Side-chain changes in a minibinder against a bacterial Nudix hydrolase domain-containing protein

The target is a bacterial Nudix hydrolase domain-containing protein.

Target sequence: MSGDPAPRLGVGAFIRDAEGRLLLVQRRREPEAGHWGLPGGKVDFGETVEAAVRREIEEELGVELRLDGLLCLVDQIDRAAGSHWVAPVYLAAIAAGEPVNREPAALAAIGWFATDALPQPLTLATRVALEAAG

Starting minibinder sequence: MSPEERLMLRIEAAFRVAQRMFRERYGIEVTEENVLELNDKYAEEVFAYIKSLGLSPQELDDFWDAYDDMKSEMRRREKARRAAQ

Every structure and every verdict on binding comes from prediction, not measurement.

The first variant combines Asp40→Ile and Asp69→Trp. Binder Asp40 grazes target Arg102 and Pro104, while Asp69 forms a salt bridge with target Lys42 near the like-charged target Asp44. Versus the starting design, the variant is probably the weaker binder, so the start remains the incumbent, the design on which changes are made. No reliable bound structure emerges, and neither change can be blamed alone.

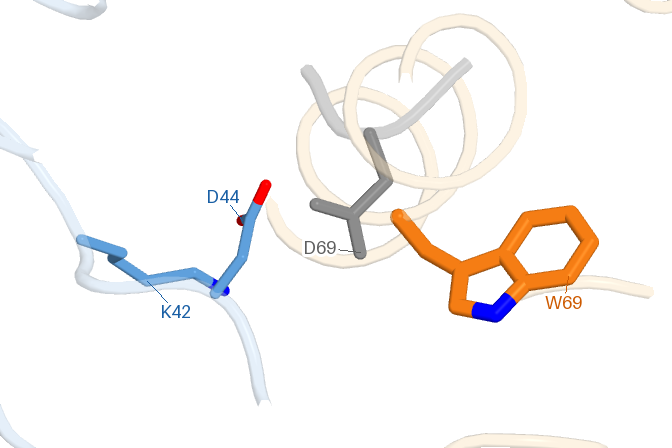
Asp69→Trp beside target Lys42 and Asp44, with the old side chain gray, the new one orange and target residues blue. Here and below, any dashes link polar atoms that lie close in one sampled model; a bond that most other predictions lack is treated as absent in the text.

Asp65→Trp removes the binder's salt bridges from this position to target Arg8 and Lys42. Predicted recognition of the target is poorer than in the incumbent. The binder cannot be placed with confidence, plausibly because a bulky, neutral ring cannot replace an acid between positive charges.

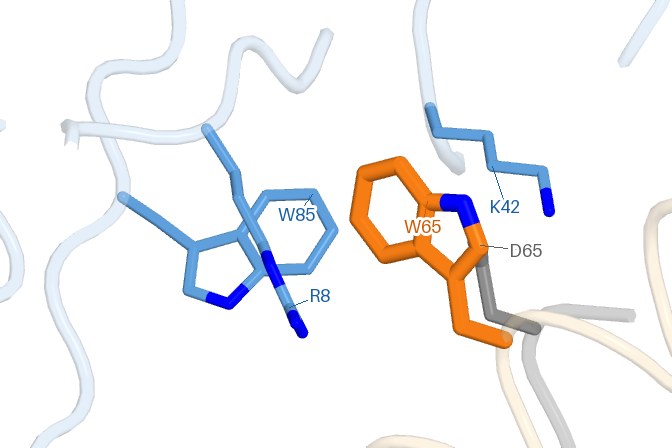
Asp65→Trp with target Arg8, Lys42 and Trp85.

Asp40→Glu is paired with Lys71→Ile. Binder Asp40 skims target Arg102 and Pro104, and Lys71 pairs with target Glu103 while lying near target Arg29. In predicted binding, the advantage goes to the variant, which becomes the incumbent. Glu40 remains a marginal contact, and Ile71 only brushes target Glu103. Binder Arg75 gains a hydrogen bond to the target's Arg102 backbone but loses its salt bridges to target Glu59 and Glu103, as does binder Asp61 to target Arg8. Relief of repulsion from target Arg29 may contribute, though the changes are not separated.

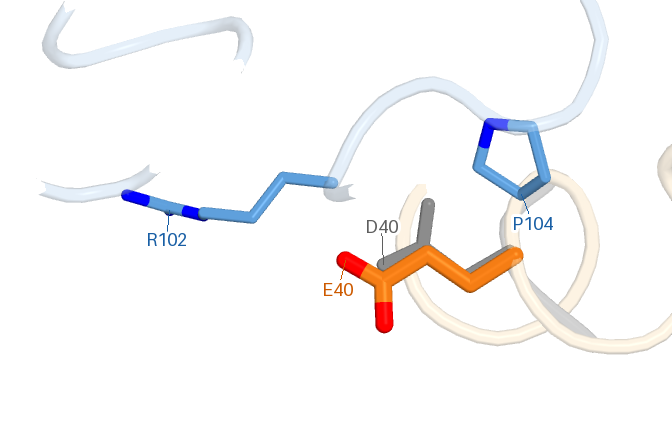
Asp40→Glu with target Arg102 and Pro104.

Asp65→Phe replaces the binder acid that bridges target Arg8 and Lys42. The computed effect on binding is detrimental. Phe65 rests against target Arg8, Lys42 and Trp85, and binder Asp61 and Asp62 now pair with that arginine. As with tryptophan, an aromatic ring seems a poor substitute for the charge.

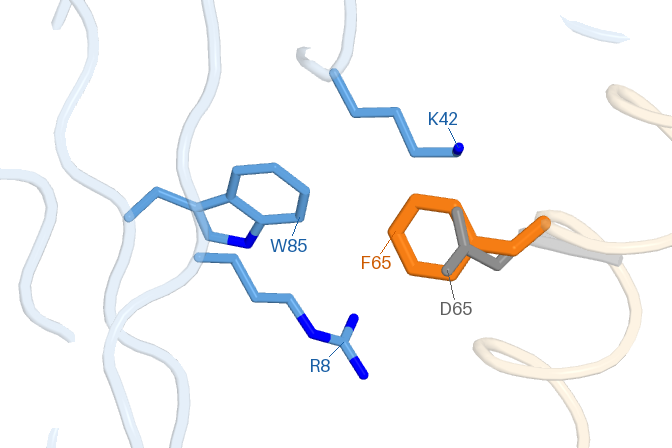
Asp65→Phe with target Arg8, Lys42 and Trp85.

Ala43→Phe enlarges a residue on the binder's second helix that lies against target loop residues Pro104 and Ala105. The change lowers predicted affinity. The bound arrangement is uncertain, but the loop may sit too close to admit a ring.

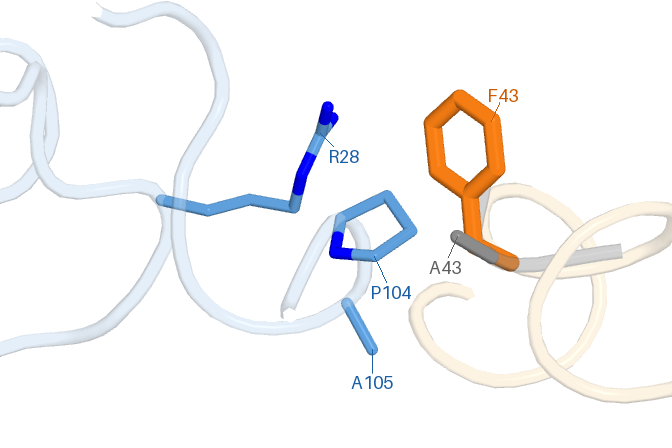
Ala43→Phe with target Arg28, Pro104 and Ala105.

Asp69→Phe removes both an attraction to target Lys42 and a possible repulsion from target Asp44. Against the incumbent, this variant is predicted to be the weaker binder. Phe69 finds no lasting partner, suggesting that the salt bridge is worth more than the nearby like charge costs.

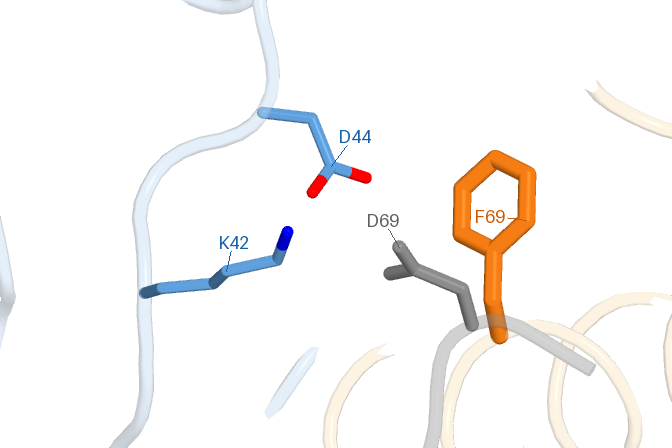
Asp69→Phe with target Lys42 and Asp44.

Phe47→Glu puts an acid where the binder's ring lies against target Arg28 and Arg29. Modelled recognition is far poorer than in the incumbent, and no dependable complex results. Although an acid might seem to suit arginines, their flat guanidinium groups and aliphatic stems also offer a packing surface, which apparently matters more here.

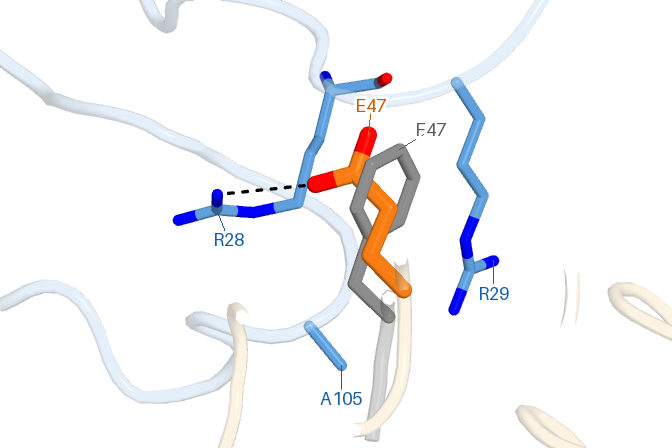
Phe47→Glu with target Arg28, Arg29 and Ala105.

Ser72→Lys replaces a small residue on the binder's third helix that hydrogen-bonds to target Glu59. The predicted advantage stays with the incumbent. Lys72 forms a salt bridge with that glutamate but approaches target Arg55, and binder Ala43 loses its packing against target Ala105. Repulsion and lost packing may outweigh the new pair.

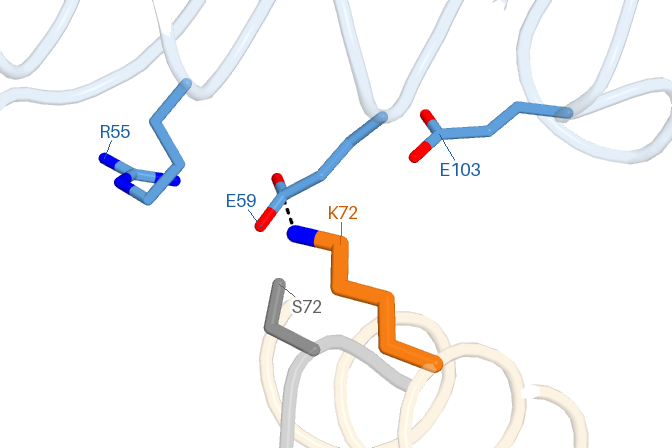
Ser72→Lys with target Arg55, Glu59 and Glu103.

Asn39→Trp alters a binder residue at the fringe of target Pro104 and Ala105. The expected effect on binding is unfavorable. Trp39 makes no persistent contact with the target, so its added surface appears to buy nothing.

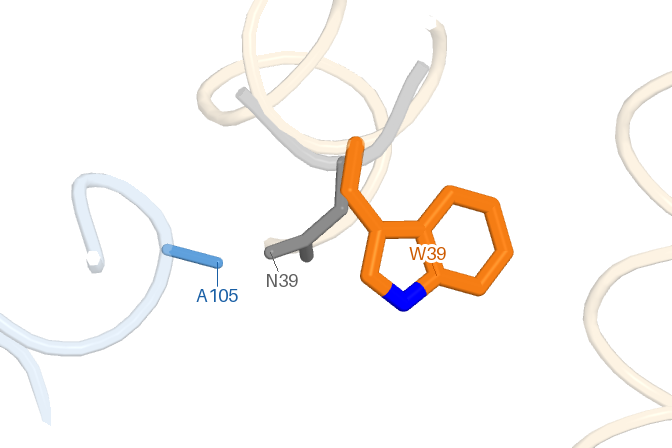
Asn39→Trp with target Ala105.

Asn39→His comes with Arg75→Glu. Binder Asn39 lightly touches target Pro104 and Ala105, while Arg75 hydrogen-bonds to the backbone of target Arg102 despite their like charges. Together the changes sharply lower predicted affinity, leaving no trustworthy bound structure. An acid near target Glu59 and Glu103 could be repelled, although the histidine's share is unknown.

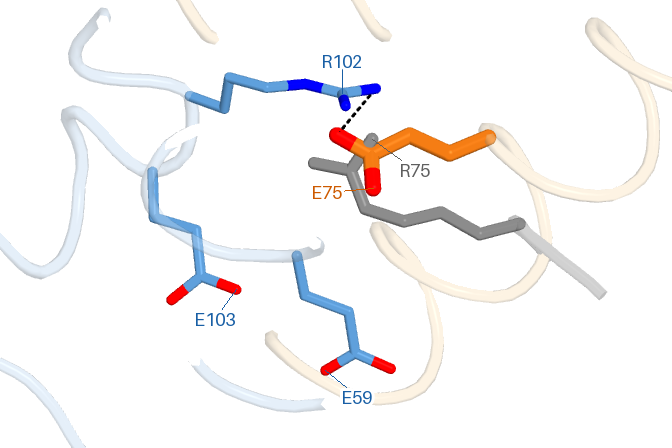
Arg75→Glu with target Glu59, Arg102 and Glu103.

Asn39→Phe and Arg75→Gln alter the same contacts with the target loop, this time leaving position 75 neutral. Versus the incumbent, the variant is predicted to be much the weaker binder. Its placement is again unresolved. Losing the arginine may be costly even without charge reversal, but both variants also alter position 39.

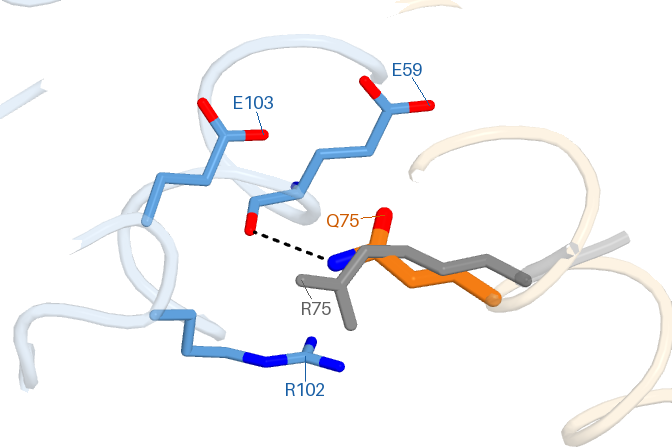
Arg75→Gln with target Glu59, Arg102 and Glu103.

Asn39→Tyr changes only the binder residue bordering target Pro104 and Ala105. Computed recognition is poorer than in the incumbent. Tyr39 does not settle against the target, and binder Asp65 loses its salt bridge to target Lys42. Like tryptophan, this ring seems to find no pocket.

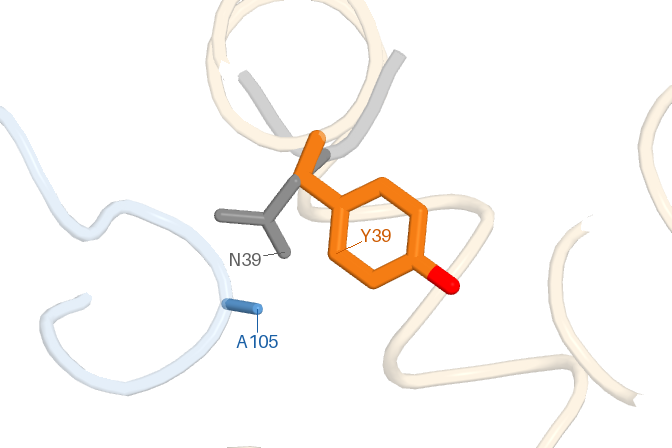
Asn39→Tyr with target Ala105.

Ala43→Gly removes the binder methyl group that rests on target Pro104 and Ala105. The variant has a large predicted advantage and becomes the incumbent. Gly43 hardly contacts those residues, but binder Asn39 now hydrogen-bonds to target Glu103, and binder Glu40 packs and forms a salt bridge with target Arg102. Glycine usually costs helix stability, yet here it may let the helix settle closer to the loop, which also fits the phenylalanine result.

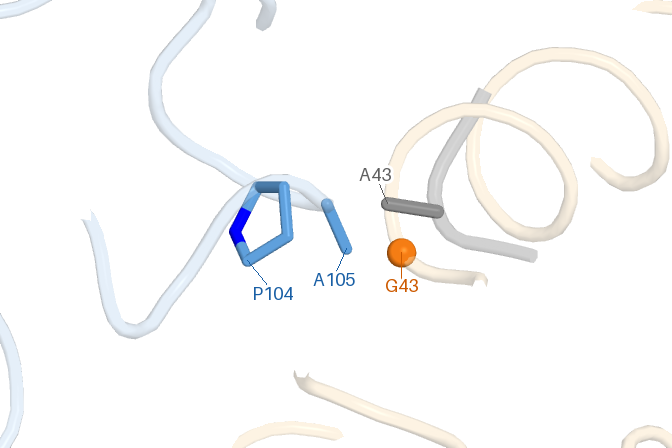
Ala43→Gly with target Pro104 and Ala105.

Phe47→Ile is combined with Lys79→Ile. Binder Phe47 now lies against target Arg28, Arg29 and Ala105, and Lys79 pairs with target Glu58. The modelled effect on binding is strongly detrimental. No convincing complex is obtained, and loss of the ring, the salt bridge or both could be responsible.

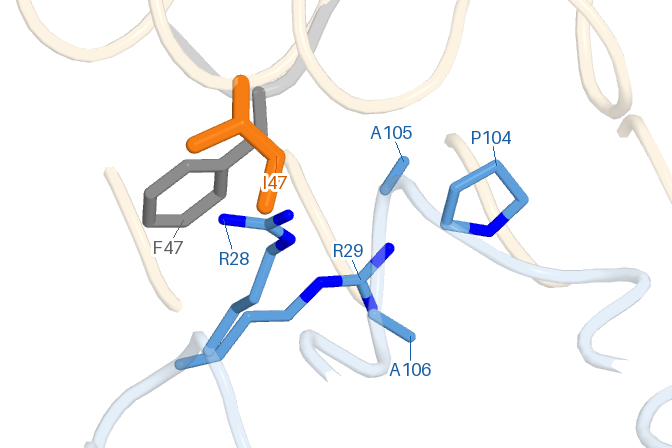
Phe47→Ile with target Arg28, Arg29, Pro104, Ala105 and Ala106.

Leu7→Lys adds a charge to the binder's first helix, at a position without sustained target contact. The change raises predicted affinity and is carried forward. Lys7 has no regular target partner either, so the contacts do not explain the gain.

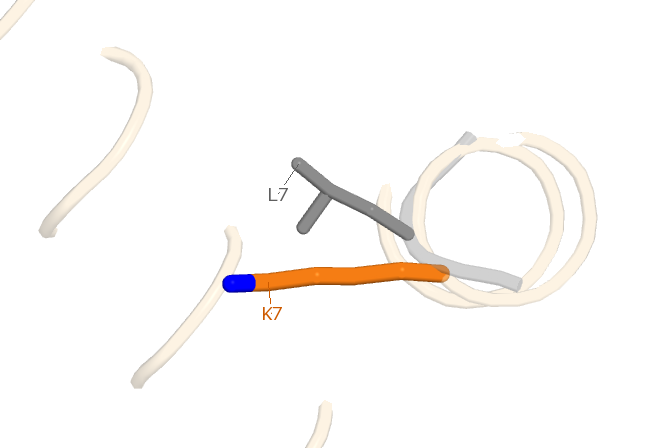
Leu7→Lys, with no target residue close enough to be drawn.

Trp64→Met exchanges the binder indole lying on target Arg29 for a flexible chain. The variant is expected to bind far more weakly than the incumbent. Met64 still touches that arginine, and binder Asp61 and Asp65 gain salt bridges to it, but binder Asn39 loses its hydrogen bond to target Glu103. The broad ring may supply a cation–π interaction that methionine cannot.

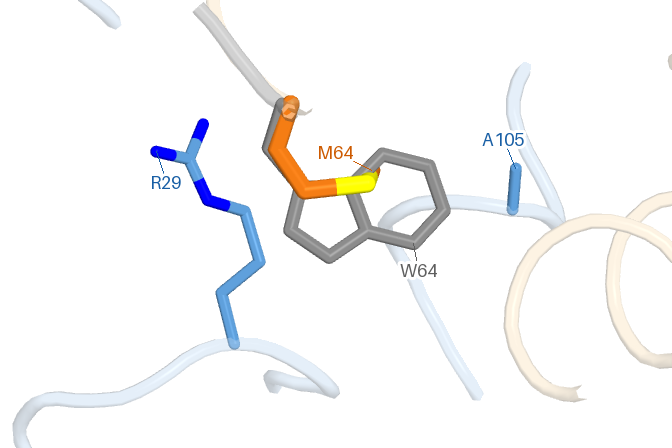
Trp64→Met with target Arg29 and Ala105.

Asn39→Val and Glu40→Asp alter the binder residues that respectively hydrogen-bond to target Glu103 and pair with target Arg102. Predicted recognition is poorer than in the incumbent. Both new side chains only skim the loop. Binder Val46 and Tyr67 gain packing on target Ala105, but binder Glu44 loses its salt bridge to target Arg28, and Arg75 loses polar links to target Glu59 and Glu103 that it holds in the incumbent. The replacements may lack the necessary polarity or reach.

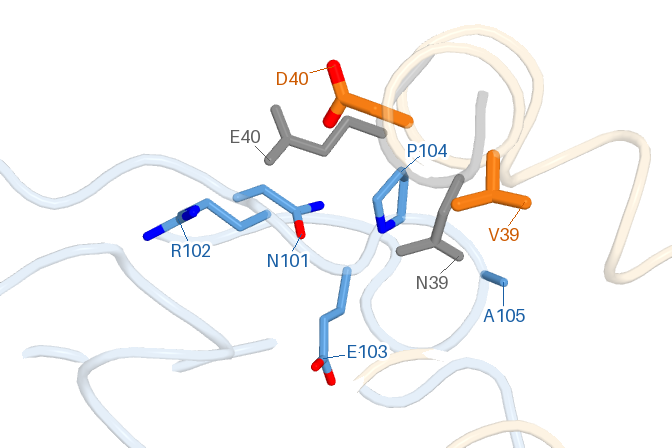
Asn39→Val and Glu40→Asp with target residues Asn101 through Ala105.

Glu40→Gln neutralizes the binder's partner for target Arg102 while preserving its length. Predicted binding is about tied, and the incumbent stays. Gln40 hydrogen-bonds to the backbone of target Asn101, while binder Asn39 and Arg75 lose hydrogen bonds to target Glu103 and Glu59, respectively. Charge at position 40 thus appears dispensable if a polar group still reaches the loop.

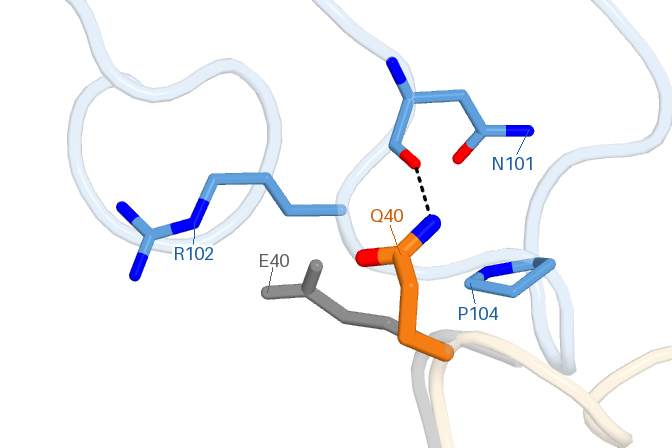
Glu40→Gln with target Asn101, Arg102 and Pro104.

Phe47→Asp substitutes a short acid for the binder ring contacting target Arg28, Arg29 and Ala105. The change lowers computed affinity. Asp47 keeps only the packing against target Arg28, and binder Arg75 loses its hydrogen bond to the target's Glu59 backbone. As with glutamate, charge seems unable to replace the ring's surface.

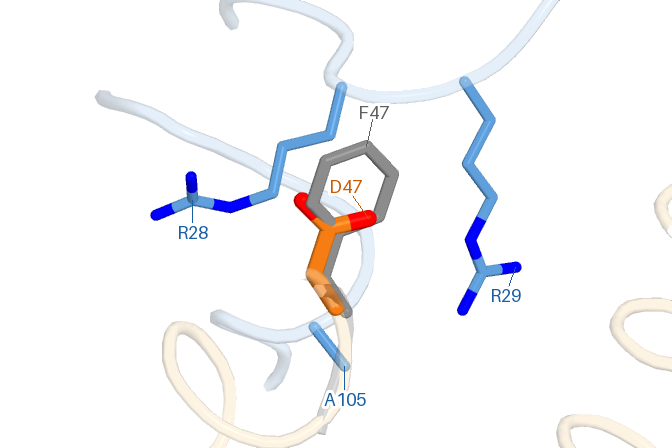
Phe47→Asp with target Arg28, Arg29 and Ala105.

The top-ranked design carries Leu7→Lys, Asp40→Glu, Ala43→Gly and Lys71→Ile. It has a confidently modelled interface and is predicted to bind far better than the start.

Final sequence: MSPEERKMLRIEAAFRVAQRMFRERYGIEVTEENVLELNEKYGEEVFAYIKSLGLSPQELDDFWDAYDDMISEMRRREKARRAAQ

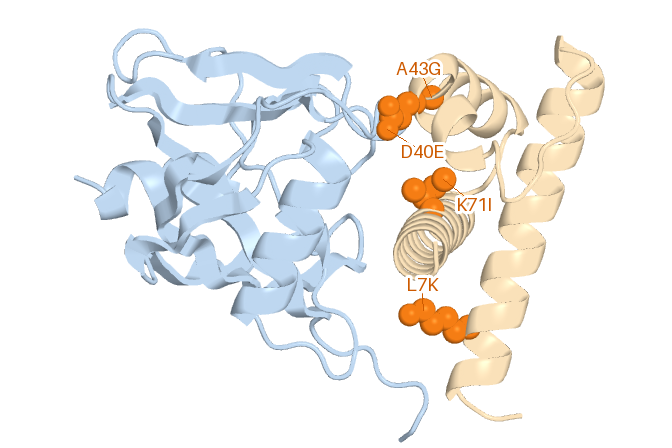
The whole final complex, with the target pale blue, the binder pale orange and side chains that differ from the start as orange spheres.

The predictions favor a binder with aromatic rings at positions 47 and 64 against the target's Arg28–Arg29 loop, supported by complementary charges. Binder Asp65 pairs with target Arg8 and Lys42, and Asp69 with the same lysine. Binder Glu44 and Asp68 meet target Arg28 and Arg29, though neither is varied. Toward target Glu58, Glu59 and Glu103, the favored design presents a small polar Ser72 and the basic Arg75 and Lys79, the latter two tested only in combinations.

Along the target's Arg102–Ala105 loop, the predictions prefer glycine at binder position 43, asparagine at 39, and glutamate or glutamine at 40. Binder Lys7 is favored for reasons that remain unclear, and Ile71 is supported only alongside Glu40. The changes to avoid are bulky rings at 39 or 43, aromatics in place of the acids at 65 and 69, lysine at 72, and loss of the rings at 47 and 64.